The target is a DUF3455 domain-containing protein from Marinobacter.

Target sequence: MKKMPIFAGLTCALALSGCSTLDNMMSDGFSQSELPAAIQVPAGNSVAMIGTVENGNVAWVCAQQDNGRYDWKFAGPSANLMDASGEQLGSYYGPPATWESVDGSKVTGKQLATAPAGEGNIPMQLVKANPAMGQGAMSGVTYIQRINLNGGKAPAGGCTAMAEGRRYISGYTADYVFWKAM

Starting binder: EEELSEEEFERLFEEFERFMRRMGRRIYEERRRGRFSREEYERLLDEYFEEVDLEELRFFIEQMRDEDDEYKGYSSDDLLILYLESYERLFFRR

Predicted starting complex, target first:
Amino acid sequence: MKKMPIFAGLTCALALSGCSTLDNMMSDGFSQSELPAAIQVPAGNSVAMIGTVENGNVAWVCAQQDNGRYDWKFAGPSANLMDASGEQLGSYYGPPATWESVDGSKVTGKQLATAPAGEGNIPMQLVKANPAMGQGAMSGVTYIQRINLNGGKAPAGGCTAMAEGRRYISGYTADYVFWKAM
Amino acid sequence: EEELSEEEFERLFEEFERFMRRMGRRIYEERRRGRFSREEYERLLDEYFEEVDLEELRFFIEQMRDEDDEYKGYSSDDLLILYLESYERLFFRR
Repeated sequence: MKKMPIFAGLTCALALSGCSTLDNMMSDGFSQSELPAAIQVPAGNSVAMIGTVENGNVAWVCAQQDNGRYDWKFAGPSANLMDASGEQLGSYYGPPATWESVDGSKVTGKQLATAPAGEGNIPMQLVKANPAMGQGAMSGVTYIQRINLNGGKAPAGGCTAMAEGRRYISGYTADYVFWKAM
Repeated sequence: EEELSEEEFERLFEEFERFMRRMGRRIYEERRRGRFSREEYERLLDEYFEEVDLEELRFFIEQMRDEDDEYKGYSSDDLLILYLESYERLFFRR
């Protein structure tokens, strides 16, 4: 499958200017205009860094829900965030959902919105960052977007009373875009 | 419904992080030395509520739960167990 057809409906055509590396989106070449409006970052902010998840995990646990039925409950993420050169810039883990830089600075945030990312995928997400802890790359982050999702959802079945307490690890890939005030 | 000031949030976040890393390290060390059961998690929950000035930290923990739809279906005790597991796992990643 050619790379062009995959993103022909996306502004990733602009990535041709950033195609000096074929590995990752460059922050200075990034455009959000083709993303769903619900997850777009408000004016007055600019992209500070992009972290790519190449081998992320979402944990699920089979548990009885409030309605008495058994289903998979979200039990948290674990992922390394990689920069365009392939070096780790941080990690994403939880609960609570936490984005931590390799320099030790970190943020949590409030989910403002989601948008569908296709069957089998956890959704695109817009997060309003809470004040950071520590001085560093995460200082002043205002918003975080999760985009370009593949995977992460729990299976459609396999959670019955007999499976209570069973854990399932779902792999995913994604890009996390970190924004700061201009 | 109450909003924390930026400065108050930062202070509580630091206190939360310090406590959770301490407890996560304890769990990791206990698990390495032998079995670590659900009863040990419950004991640590009891210590958490007895050791700290609980109103501020409880408020912060519950605020964090409410900020993420993925966790709103958890009881506070079950969510705290997930928090502790998350911080324990930080030591496995190294």

None of these binders was made or assayed, so every structure and outcome is a prediction.

## Mutant 1: E10R, L82M

Binder Glu10, in helix 1, lay against target Pro131, and Leu82, in helix 4, against target Ala75 and Pro95. The mutant scored below its parent, the starting binder, and was dropped. Arg10 hydrogen-bonded to the target's Ala132 backbone and Met82 kept the leucine's partners. Binder Gly73 and Ser86 each lost a contact, which may have outweighed the gains.

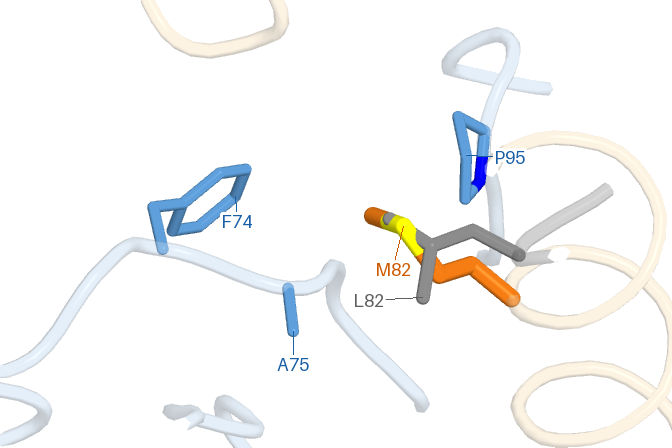
L82M near target Phe74, Ala75 and Pro95, with the old side chain gray, the new one orange and target residues blue. Only one of the repeated predictions is pictured each time, with dashes for its possible hydrogen bonds; some don't hold up in repeat predictions, and the text doesn't count them.

## Mutant 2: D69S, Y74H

In a binder loop, Asp69 grazed target Gln111, while Tyr74 rested on target Lys73 and hydrogen-bonded to the Phe74 backbone. The predicted effect was negative. Ser69 bonded to Gln111 and His74 kept the tyrosine's contacts, so the cost may have lain elsewhere: binder Phe9 left target Asn130 and Pro131.

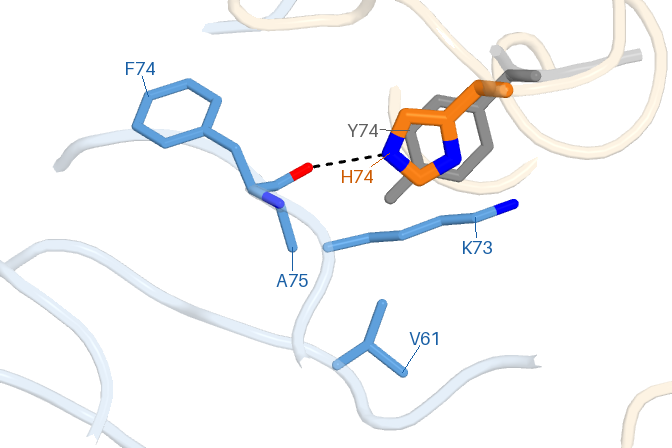
Y74H with target Val61, Lys73 and Phe74.

## Mutant 3: E85R, S86I

In helix 4, binder Glu85 formed a salt bridge with target Arg167, and Ser86 nestled against target Gly94 and Pro95, hydrogen-bonding to their backbone. The mutant was far inferior by the score, with no reliable binding pose. Arginine might repel Arg167, and isoleucine is bulkier than serine and lacks its hydroxyl.

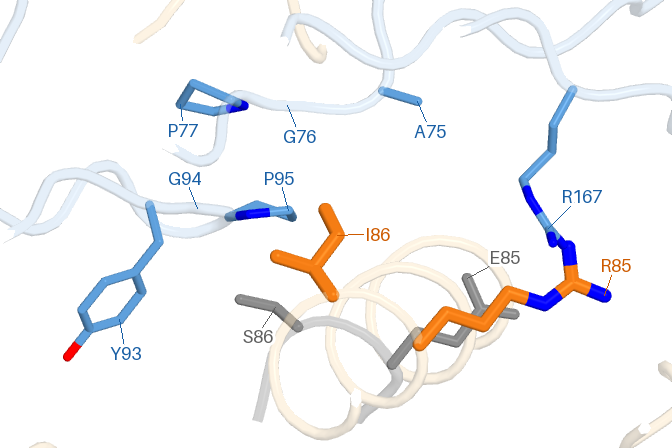
E85R and S86I with target Gly94, Pro95 and Arg167.

## Mutant 4: L79A, S86N

Binder Leu79, in helix 4, leaned on target Pro95, and Ser86 bonded to the backbone there. The pair was predicted to diminish binding greatly. Ala79 hardly reached Pro95, while Asn86 bonded to the backbone of target Ala75 and Gly94 and lay against Gly76. Poorer coverage of the proline ring was a plausible cause.

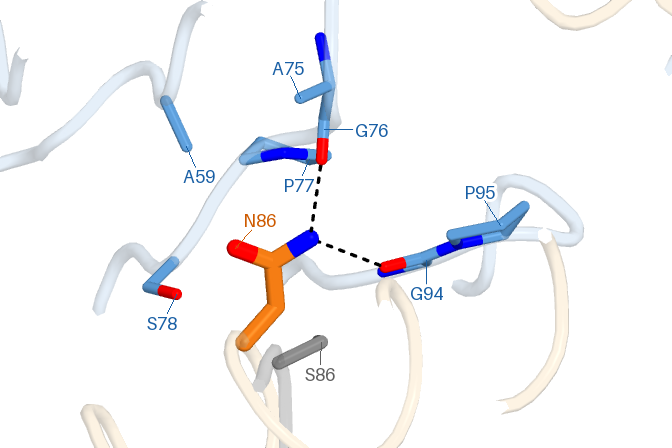
S86N near target Ala75, Gly76 and Gly94, with the old binder superposed on the new pose.

## Mutant 5: F9L, D68I

Binder Phe9, in helix 1, covered target Asn130 and Pro131, and loop residue Asp68 only brushed target Ala97. This mutant was predicted to bind much worse, and could not be placed with confidence. Losing the flat aromatic face may have mattered, as may putting a hydrophobic residue in the loop.

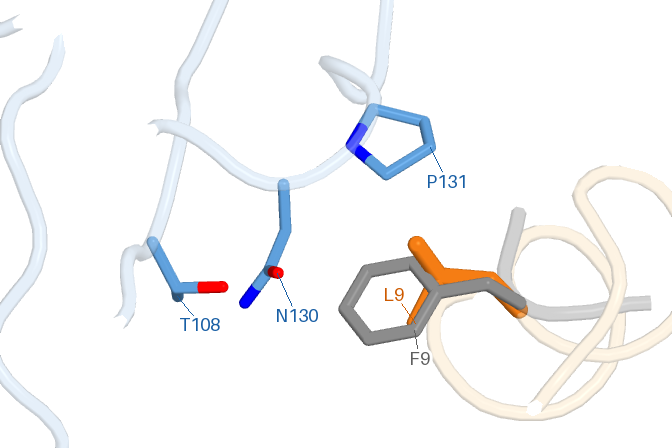
F9L near target Asn130 and Pro131, with the mutant superposed on the parent's pose.

## Mutant 6: F13Y, E14I

In helix 1, binder Phe13 sat against target Lys106, Thr108 and Met133, and Glu14 against Met133. The mutant scored above the parent and replaced it. Tyr13 kept the ring's contacts and added a hydrogen bond to target Thr98, whereas Ile14 had no persistent partner. The hydroxyl may have helped, but neither change was tested alone.

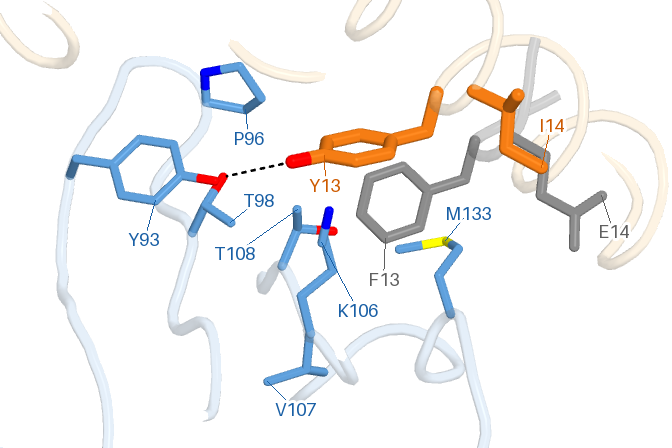
F13Y and E14I with target Thr98, Lys106, Thr108 and Met133.

## Mutant 7: F60D, I61L

In helix 3, binder Phe60 skimmed target Pro96, and Ile61 skimmed Pro95 and Pro96. The predicted effect was strongly negative, and no trustworthy pose emerged. Such light contacts explained little; a charge in place of Phe60 may have disturbed the binder's own core.

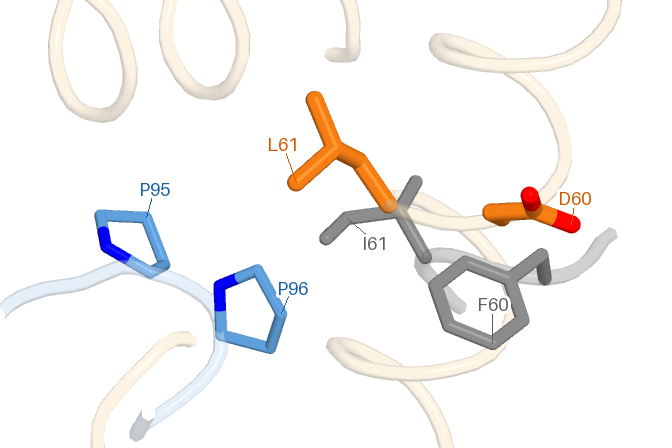
F60D and I61L beside target Pro95 and Pro96.

## Mutant 8: F9Y, S86A

In this parent, binder Phe9 touched target Asn130, and Ser86 hydrogen-bonded to target Ser78 and the backbone of Pro77 and Gly94. The mutant scored far below the parent. Tyr9 gained hydrogen bonds to target Thr108 and Asn130 and touched Pro131 and Met133, but Ala86 merely rested on Pro95. Losing the serine's bonds was a likely cost, though Tyr9 could not be cleared.

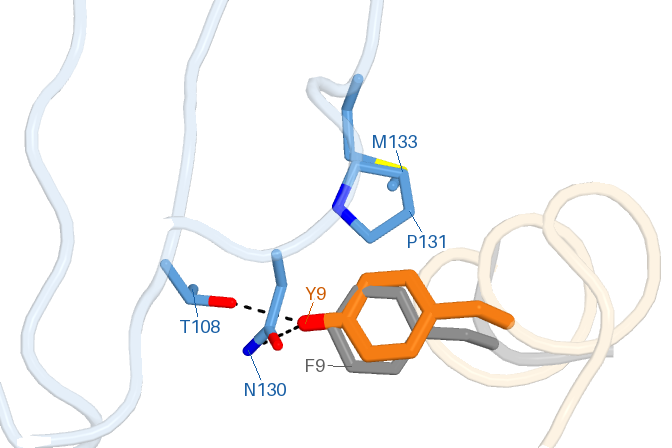
F9Y with target Thr108, Asn130, Pro131 and Met133.

## Mutant 9: L79R, I81Y

In helix 4, binder Leu79 contacted target Pro95, and Ile81 was just within reach of target Arg167. The mutant was predicted to bind worse. The binder shifted, and neither new side chain held on to the target. As with alanine earlier, position 79 no longer covered Pro95, suggesting a need for nonpolar bulk.

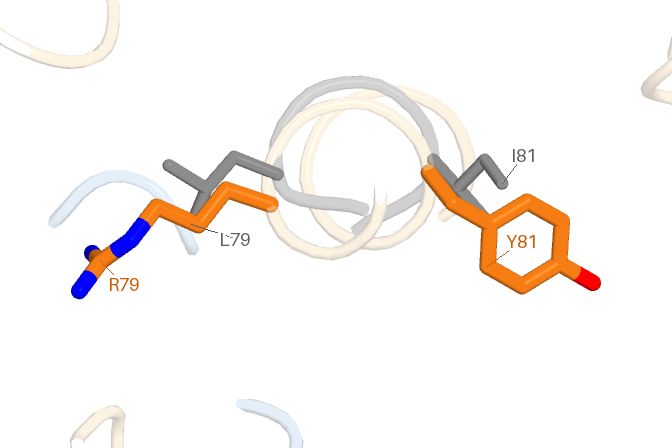
L79R and I81Y, with the old binder superposed on the new pose and no target residue near enough to draw.

## Mutant 10: E67Q, G73S

Binder Glu67, in helix 3, lay along target Lys110 and shared a backbone hydrogen bond with Gln111; loop residue Gly73 scarcely met target Lys73. The pair was predicted to boost binding, and the mutant became the parent. Gln67 kept those contacts and restored a hydrogen bond to target Asn130 seen in the starting binder, while Ser73 bonded to target Lys73. Either neutral polar group could have contributed.

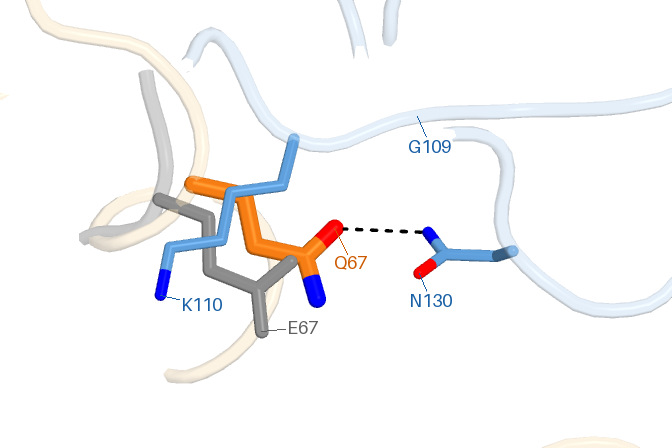
E67Q with target Gly109, Lys110 and Asn130.

## Mutant 11: Y71I, S73E

In the binder loop, Tyr71 lay against target Phe74 and Pro95, and Ser73 bonded to target Lys73. The mutant was inferior by the score. The pose moved, with Ile71 keeping the tyrosine's partners. Glu73 gave up the hydrogen bond and sat near target Asp66, so repulsion between acids was a possible cause.

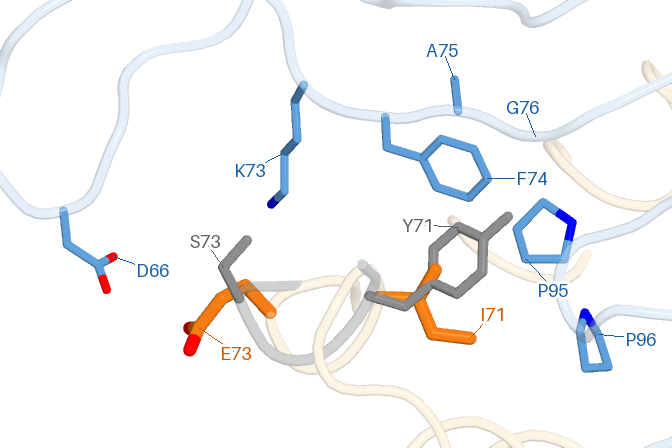
Y71I and S73E with target Asp66, Lys73, Phe74 and Pro95.

## Mutant 12: E10D, Y74F

Binder Glu10 rested on target Pro131, and Tyr74 both touched target Lys73 and bonded to the Phe74 backbone. Predicted binding was much worse. The shorter Asp10 hardly reached Pro131, and the binder's new Phe74, lacking a hydroxyl, lost the hydrogen bond. Both losses may have counted, although histidine had kept that bond in a mutant that also scored below its parent.

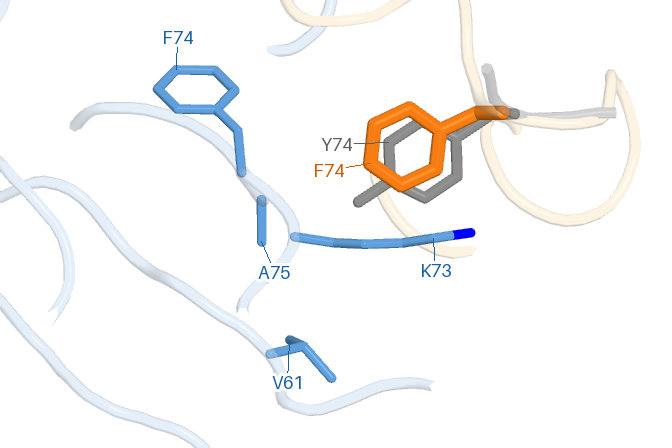
Y74F with target Lys73, Phe74 and Ala75.

## Mutant 13: F9Q, R21N

In helix 1, binder Phe9 covered target Asn130 and Pro131, and Arg21 sat near the like-charged target Lys106. The changes had a large negative predicted effect. The binder moved, Gln9 only grazed Asn130, and Asn21 found no lasting partner. Any relief of repulsion apparently failed to offset the lost packing.

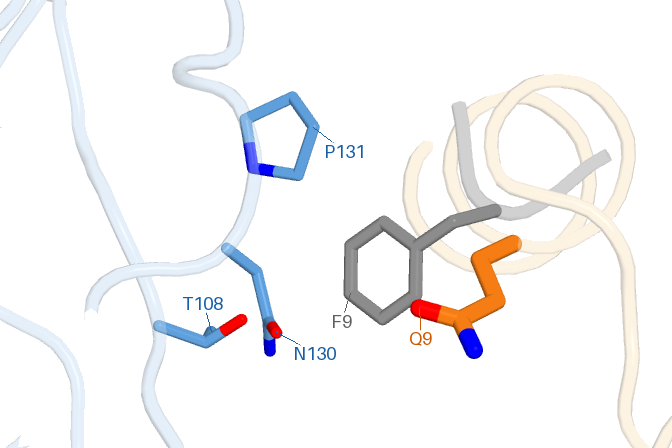
F9Q with target Thr108, Asn130 and Pro131.

## Mutant 14: I14L, Y71N

Binder Ile14 now touched target Met133, and Tyr71 lay against target Phe74 and Pro95. The mutant scored far below the parent and had no dependable pose. A small polar asparagine probably suited that nonpolar patch poorly, though Leu14 may have shared the blame.

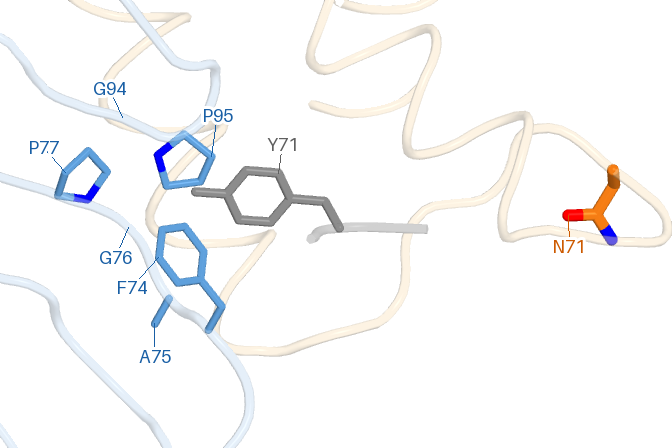
Y71N near target Phe74 and Pro95, with the mutant superposed on the parent's pose.

## Mutant 15: E17D, R38E

Binder Glu17, in helix 1, formed a salt bridge with target Lys106 and lay against it and Met133; Arg38, in helix 2, had no regular target contact. The mutant was superior by the score and was kept. Asp17 retained the salt bridge and the Met133 contact, and Glu38 also lacked a target partner. The contacts did not explain the gain.

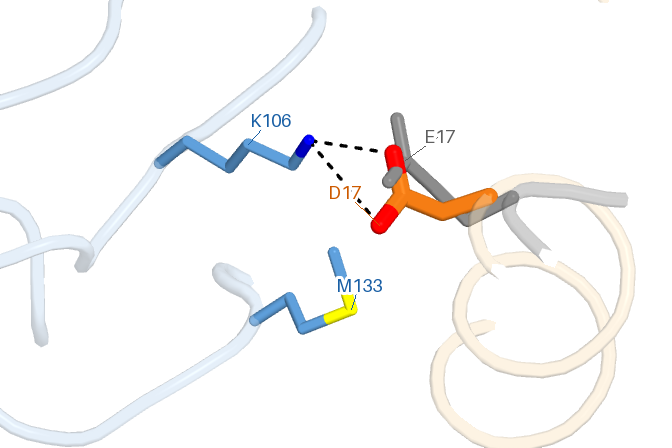
E17D with target Lys106 and Met133.

## The resulting binder

Mutant 15 was the best design and scored far above the starting binder, with a confidently predicted interface. It carried F13Y, E14I, E17D, R38E, E67Q and G73S.

Final binder: EEELSEEEFERLYIEFDRFMRRMGRRIYEERRRGRFSEEEYERLLDEYFEEVDLEELRFFIEQMRDQDDEYKSYSSDDLLILYLESYERLFFRR

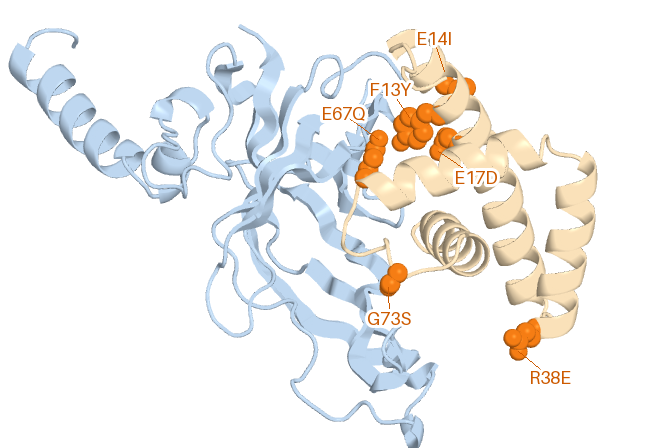
The final complex, with the target pale blue, the binder pale orange and the changed side chains as orange spheres.

## What the predictions favored

All changes came in pairs, so preferences at single positions remained inferences.

Around target Phe74, Pro95 and Pro96, the predictions favored nonpolar or aromatic side chains: binder Phe16, Met64, Tyr71, Leu79, Leu82 and Tyr83. Beside target Gly94 they favored the small hydroxyl-bearing Ser86, as every mutant replacing it scored far lower. So did every mutant replacing Phe9, which joined Glu10 on target Pro131. Binder Tyr13 and Ile14 covered target Met133, although the tyrosine's bond to Thr98 was absent from the final model.

Among polar contacts, the favored design paired binder Asp17 and Glu85 with target Lys106 and Arg167, and Arg21 with target Glu100. Neutral Gln67, Ser73 and Tyr74 hydrogen-bonded to target Asn130, Lys73 and the Phe74 backbone, respectively.

The predictions disfavored an acid near target Asp66, a base facing target Arg167, a charge at binder position 60, and shrinking or charging the binder's nonpolar side chains over target Pro95.